# Designing a nanobody against a bacterial HPt domain

The starting design is a nanobody that sits on a mostly helical surface of its target, a bacterial HPt domain-containing protein.

Starting design: QVQLVESGGGLVQAEGSLRLSCLVSGDISSYTTYGWYRQAPGKQREFVARITTVDITRYADSVRGRFTISKDNSKKTLYLQMGSLQPEDTAVYYCRLGGGRSYWGQGTQVTVSS

Target: MTEAYRQELKSYLFSRFNLSDEQMNRMLPELLATLGRYMTNLEEKLKEGDLEQLGRAGHTMKGALLNLGLSQCAEIAYQIEIKGKSGAVDADFTGMVDSMRRLIDNYLE

Predicted starting complex, target first:
């Protein structure tokens, strides 16, 4: 993760939660590890083909992204949630999940 | 404690092949990706390949079609199969655990002669 992406996250967490730099250095790896687990689960549900479970995974992903201030990524997760839960078989879930992975890899790599 | 033990580096002629291995031990449950990076002398470390815990792969454009990342969960081993090697592939290759947190191996030297 580049320093620019790290500072973006730190700036948001400071403004929202008033965390010290030491607190953020300790907490940020845990928050990103959790996001990584949710991303892997989203990809797993896509492979399984269960749209309801994929939609639930999208919901979980959305919550984690909003807590990190990643609102644009959270919109993708929201679309996965609502289309998955409604059984929208014609939606491009592969494209949405791939877009999500590419975006969050800027923070996870 | 997490440990990464890299092996398989060495000297090889251009167009040759090598397989790198990374033996992973310890509690790695908080990591979601396994990767290979490389650093040539005087250059920044660069991404080579990554595989997720659900076997989704990604490659740098410079190695796509020539390198293959894989893992064997039963042996706790990450692999990088390198084919069609060129002198510009000469670097120290690093195993990495990732996915929000990072843990780096010590690296293994790969030298490709013309």
């Amino acid at each position: 993760m580049t320093e620019a992406y790290r500072q973006e996250l730190k700036s948001y967490l400071f403004s929202r939660f008033n965390l010290s730099d030491e607190q953020m250095n300790r907490m940020l790896p845990e928050l990103l590890a959790t996001l990584g687990r949710y991303m892997t689960n989203l990809e797993e549900k896509l492979k399984e083909g269960d749209l309801e479970q994929l939609g639930r995974a999208g919901h979980t992903m959305k919550g984690a992204l909003l807590n990190l201030g990643l609102s644009q990524c959270a919109e993708i997760a929201y679309q996965i949630e609502i289309k998955g839960k409604s059984g929208a078989v014609d939606a491009d879930f592969t494209g949405m999940v791939d877009s999500m992975r590419r975006l969050i890899d800027n923070y996870l790599e | 404690q997490v440990q990464l033990v890299e092996s398989g580096g060495g000297l090889v002629q251009a167009e040759g092949s090598l397989r790198l291995s990374c033996l992973v031990s310890g509690d790695i449950s908080s990591y979601t990706t396994y990767g290979w990076y490389r650093q040539a002398p005087g250059k920044q470390r660069e991404f080579v390949a990554r595989i997720t815990t659900v076997d989704i792969t990604r490659y740098a454009d410079s190695v796509r079609g020539r390198f293959t990342i894989s893992k064997d969960n039963s042996k706790k081993t990450l692999y990088l199969q390198m084919g069609s090697l060129q002198p510009e592939d000469t670097a120290v290759y690093y195993c990495r655990l990732g996915g929000g947190r990072s843990y780096w191996g010590q690296g293994t030297q790969v030298t490709v002669s013309s």

Residues are numbered sequentially along each chain, not by an antibody scheme. In CDR1, Thr32 rests on target Gly36 and Arg37. In CDR2, Val54 and Ile56 lie against target Thr40 and Glu43, while Arg50 and Arg58 form salt bridges near the target's C-terminus. In CDR3, binder Arg101 meets target Pro29 and Glu30.

Every structure and every verdict on binding here comes from prediction, not measurement. Each step changes the template, meaning the best design so far.

## 1. V54R/G100T

Binder Val54 rests on target Thr40 and has a backbone hydrogen bond to Lys47, while binder Gly100 grazes target Pro29, Leu32, Ala33 and Leu108. What does V54R/G100T do?

The pair ranks worse and is dropped, with no reliable pose to inspect. Both changes add bulk and may crowd the interface, but their effects cannot be separated.

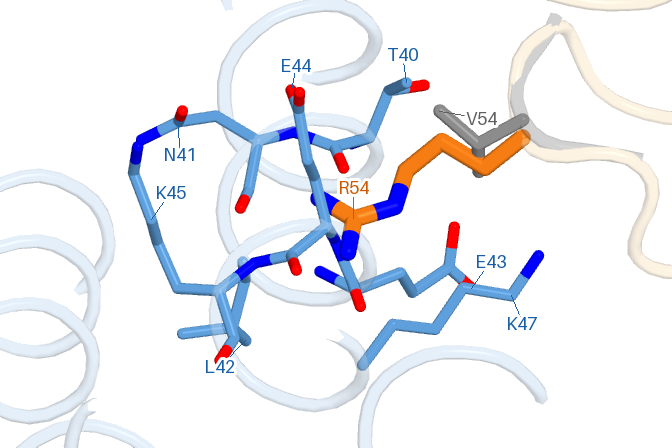
V54R laid onto the template's pose near target Thr40, Glu43 and Lys47, with the old side chain gray, the new one orange and target residues blue. Only one of the repeated predictions is pictured each time, with dashes for its possible hydrogen bonds; the text counts only contacts that most of the models share.

## 2. V54T/R58Y

Binder Val54 contacts target Thr40 and Lys47, and binder Arg58 forms a salt bridge with target Asp105. How does V54T/R58Y fare?

It is a poorer predicted binder, and its placement is uncertain. Tyrosine cannot keep the salt bridge, though this step alone cannot show which change is responsible.

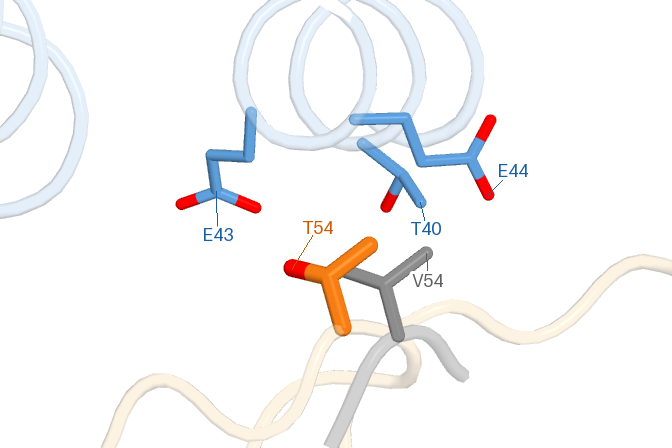
V54T beside target Thr40, Glu43 and Glu44.

## 3. R96A

Arg96 in CDR3 only brushes target Leu108 and Glu109. What follows from trimming it with R96A?

By the model, the variant is less likely to bind, and no clear pose emerges. Arginine may support the loop or attract Glu109 from a distance; such faint contacts do not settle it.

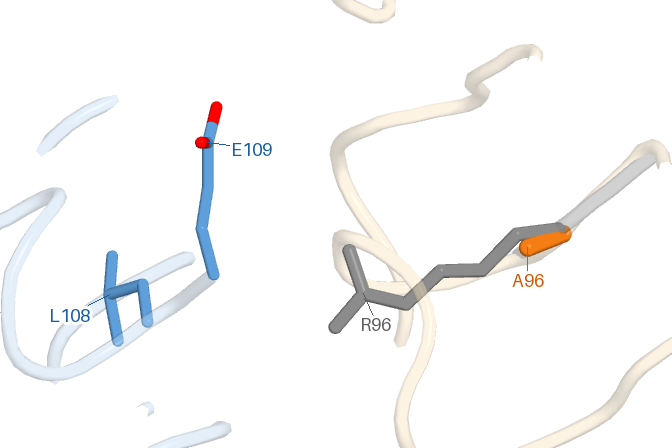
R96A laid onto the template's pose near target Leu108 and Glu109.

## 4. G100N

Gly100 in CDR3 skims a nonpolar patch of target Pro29, Leu32, Ala33 and Leu108. How does G100N compare with the template?

The change is predicted to destabilize the complex. New contacts cannot be assigned, but the site may lack room for a side chain.

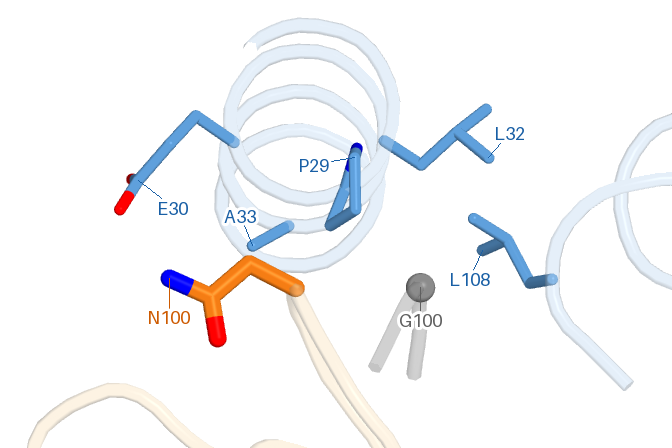
G100N laid onto the template's pose near target Pro29, Leu32, Ala33 and Leu108.

## 5. G100I

G100I offers the same lightly touched patch a hydrophobic side chain. What happens?

It ranks worse, again without a dependable pose. Since polar and nonpolar replacements both lose, glycine's small size or backbone freedom probably matters.

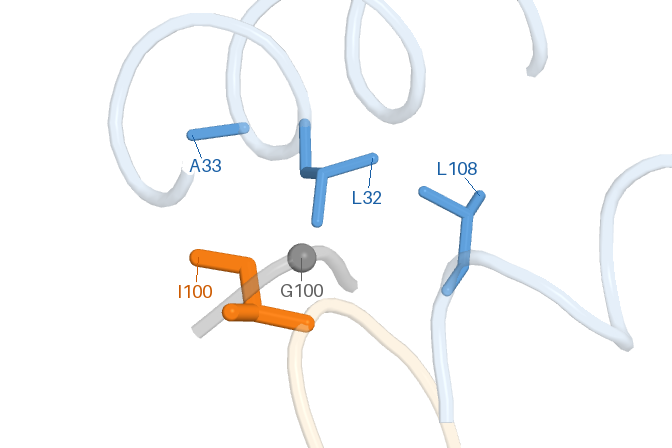
G100I beside target Leu32, Ala33 and Leu108.

## 6. D55G

Asp55 in CDR2 makes marginal contact with target Lys47. What is the effect of D55G?

The result is a poorer predicted binder whose position is unresolved. Glycine may loosen the loop, or the lost negative charge may have helped attract the lysine.

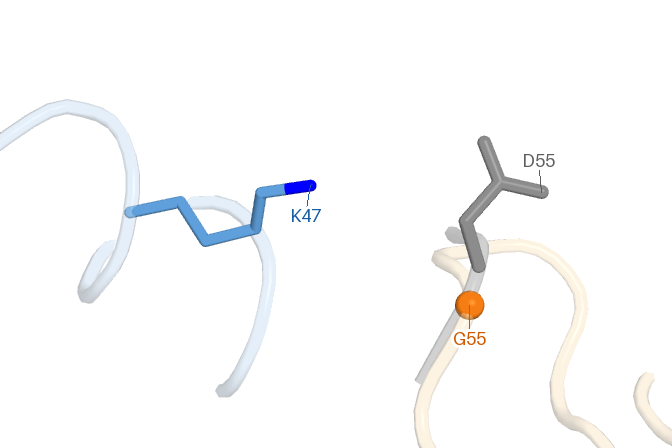
D55G beside target Lys47.

## 7. T52D

Thr52 in CDR2 lies just within reach of target Glu43 and target Arg101. How does T52D fare between these opposite charges?

The model finds it less likely to bind and cannot place it reliably. Repulsion from Glu43, or the cost of burying a charge, may outweigh any attraction to the arginine.

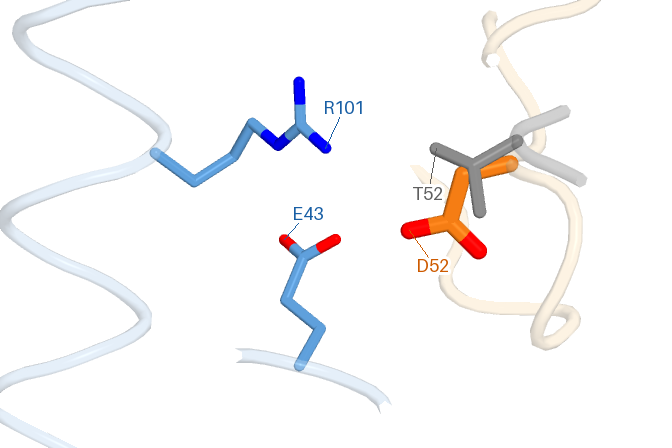
T52D beside target Glu43 and Arg101.

## 8. R50T/G99Q

Binder Arg50 forms salt bridges with target Asp105 and Glu109, close to the like-charged target Arg101. Binder Gly99 grazes target Leu32, Ala33, Gly36 and Leu108. What does R50T/G99Q do?

Together they rank worse and yield no trustworthy pose. Lost salt bridges, crowding by glutamine, or both could account for this.

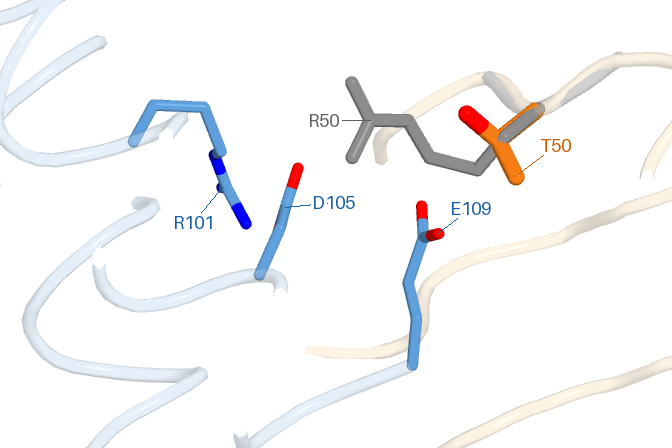
R50T laid onto the template's pose near target Arg101, Asp105 and Glu109.

## 9. V54T

The template is still the starting design, with Val54 against target Thr40 and bonded through the backbone to Lys47. What does V54T do alone?

It ranks far better and becomes the template. Thr54 packs against target Thr40 and Glu43 and hydrogen-bonds to Glu43. Elsewhere, binder Thr32 reaches target Thr40, binder Arg101 nears the like-charged target Arg37, and binder Arg58 loses its bridge to Asp105.

Threonine keeps valine's branched shape while offering the carboxylate a hydroxyl, which probably explains the gain. The comparison also points to R58Y as the liability in step 2.

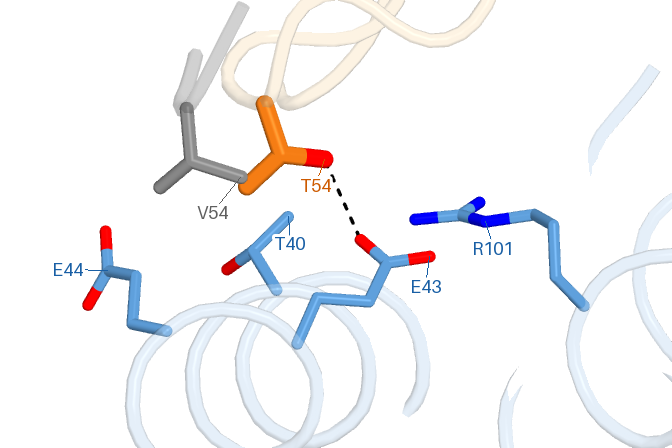
V54T beside target Thr40, Glu43, Glu44 and Arg101.

## 10. T33L

Thr33 in CDR1 has no consistent contact with the target. What comes of T33L?

This change is predicted to stabilize the complex and is kept. Leu33 lies against target Leu108 and Glu109, so its longer side chain plausibly buries more nonpolar surface. Binder Thr53 gains a hydrogen bond to target Thr40, and binder Gly99 a backbone-to-backbone bond with target Leu108. Binder Thr32 leaves Thr40, and binder Arg101 is no longer close to Arg37.

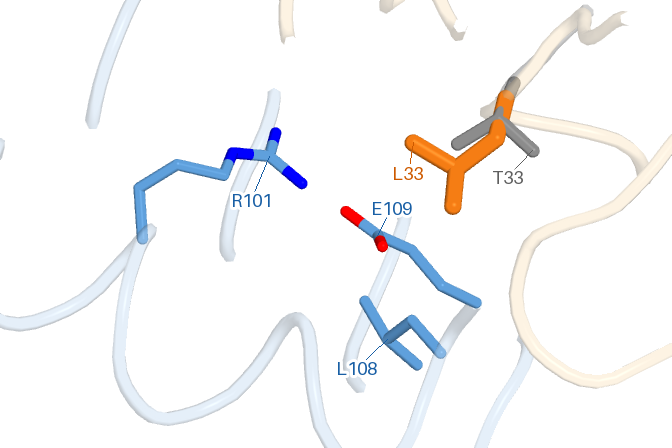
T33L beside target Arg101, Leu108 and Glu109.

## 11. T32S/R101Y

Binder Thr32 touches target Gly36 and Arg37. Binder Arg101 rests on target Pro29 and forms a salt bridge with Glu30. How does T32S/R101Y fare?

It is a better predicted binder, and both changes carry forward. Ser32 keeps only Gly36, while Tyr101 covers target Pro29, Glu30 and Ala33. Binder Thr53 now packs against Thr40 instead of hydrogen-bonding to it. The ring's broad contact may outweigh the lost salt bridge, but neither change is tested alone.

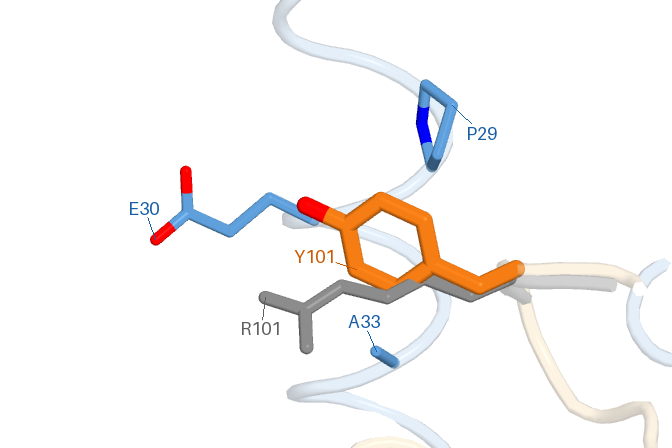
Binder R101Y beside target Pro29, Glu30 and Ala33.

## 12. R58N

In the current template, binder Arg58 forms a salt bridge with target Glu109. What does R58N do?

The variant is far less likely to bind, by the model, so arginine stays. Asn58 makes no lasting contact, probably being too short, and it has no charge to offer Glu109. Binder Arg50 settles against Asp105 and away from target Arg101, binder Gly100 gains a backbone hydrogen bond to target Arg6, and binder Thr53 loses its packing on Thr40. These shifts evidently do not compensate.

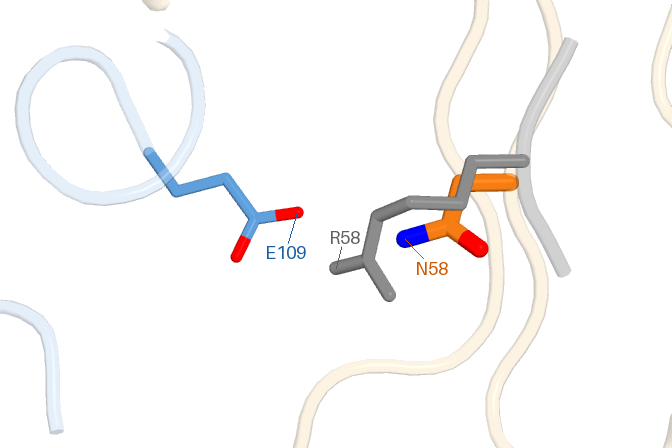
R58N beside target Glu109.

## 13. G99W

The backbone of Gly99 in CDR3 hydrogen-bonds to that of target Leu108. What happens with G99W?

It is predicted to destabilize the complex greatly, leaving no convincing pose. Where two backbones approach so closely, an indole ring probably cannot fit.

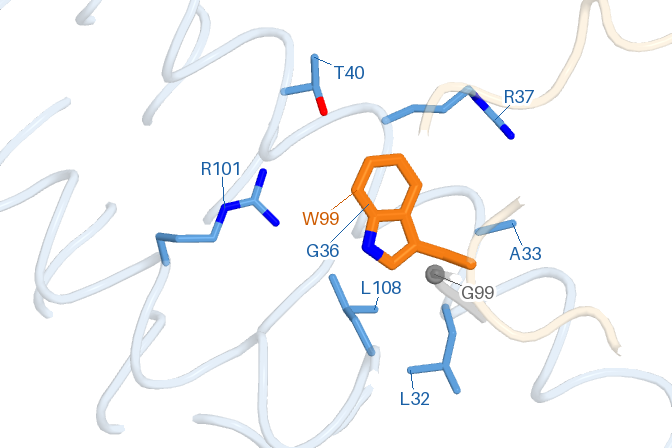
G99W beside target Leu32, Ala33, Gly36 and Leu108.

## 14. T52S/T53D

In CDR2, Thr52 now packs against target Arg101, and Thr53 against target Thr40. How does T52S/T53D compare?

The pair ranks worse and is set aside. Ser52 and Asp53 only brush those partners, and binder Ile56 shifts from target Glu43 to target Arg101, which is no longer close to binder Arg50. Losing both threonine methyl groups may loosen the packing, though the added charge could also contribute.

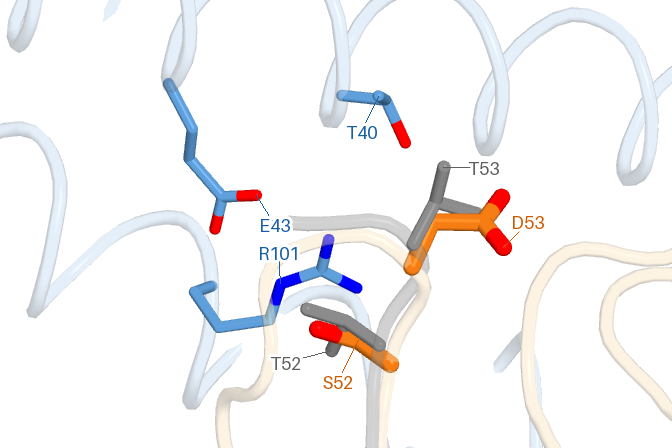
T52S/T53D beside target Thr40, Glu43 and Arg101.

## 15. T53L

Binder Thr53 sits against target Thr40. What does the larger, nonpolar side chain of T53L bring?

A far poorer predicted binder results. Leu53 still packs against Thr40, so the contacts do not explain the drop. Threonine's compact shape may simply suit the loop better.

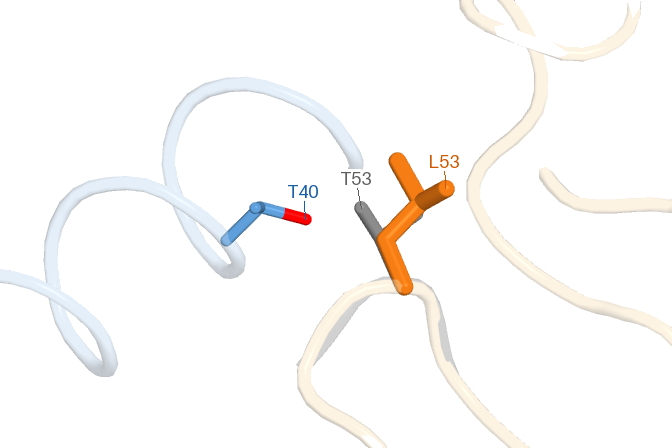
T53L beside target Thr40.

## 16. L33E

Leu33 in CDR1 lies on target Leu108 and Glu109. What is the effect of L33E?

It ranks far worse and cannot be placed with confidence. Glutamate would put a negative charge beside a hydrophobic leucine and another carboxylate, probably a poor match for both.

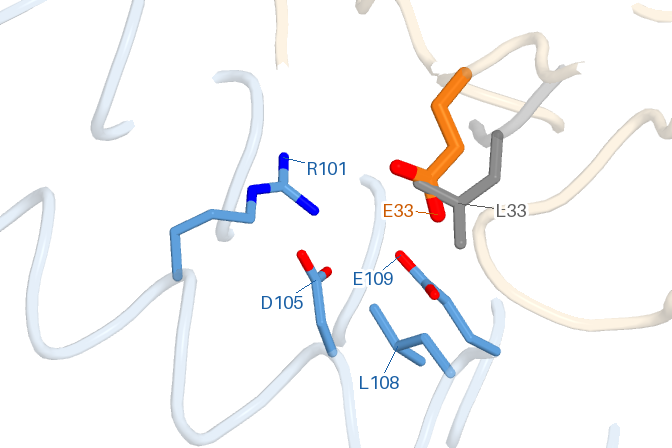
L33E beside target Arg101, Asp105, Leu108 and Glu109.

## What the target asks of a binder

The best design carries T32S/T33L/V54T/R101Y. It ranks far better than the start, and its interface is predicted with confidence.

Final design: QVQLVESGGGLVQAEGSLRLSCLVSGDISSYSLYGWYRQAPGKQREFVARITTTDITRYADSVRGRFTISKDNSKKTLYLQMGSLQPEDTAVYYCRLGGGYSYWGQGTQVTVSS

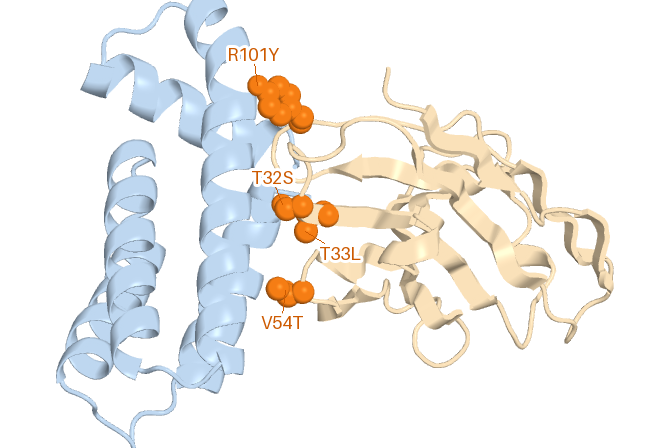
The final complex, with the target pale blue, the binder pale orange and side chains that differ from the start as orange spheres.

Along the target helix bearing Thr40, Glu43 and Lys47, the predictions favor compact, branched CDR2 residues: Thr53, Ile56 and especially Thr54, which hydrogen-bonds to Glu43. Nearby, binder Thr52 packs against target Arg101.

At the target's C-terminus, they favor a hydrophobic binder Leu33 against Leu108 and Glu109, together with long, positive side chains: binder Arg50 for Asp105 and Glu109, and binder Arg58 for Glu109.

In CDR3, they favor glycine at 99, whose backbone bonds to target Leu108, and at 100. An aromatic Tyr101 over target Pro29, Glu30 and Ala33 is favored jointly with a small Ser32 in CDR1 against target Gly36.

They disfavor bulk at binder positions 99 and 100, negative charge at 33 or 52, leucine at 53, and giving up Arg58. Even lightly touching residues such as binder Asp55 and Arg96 appear worth keeping.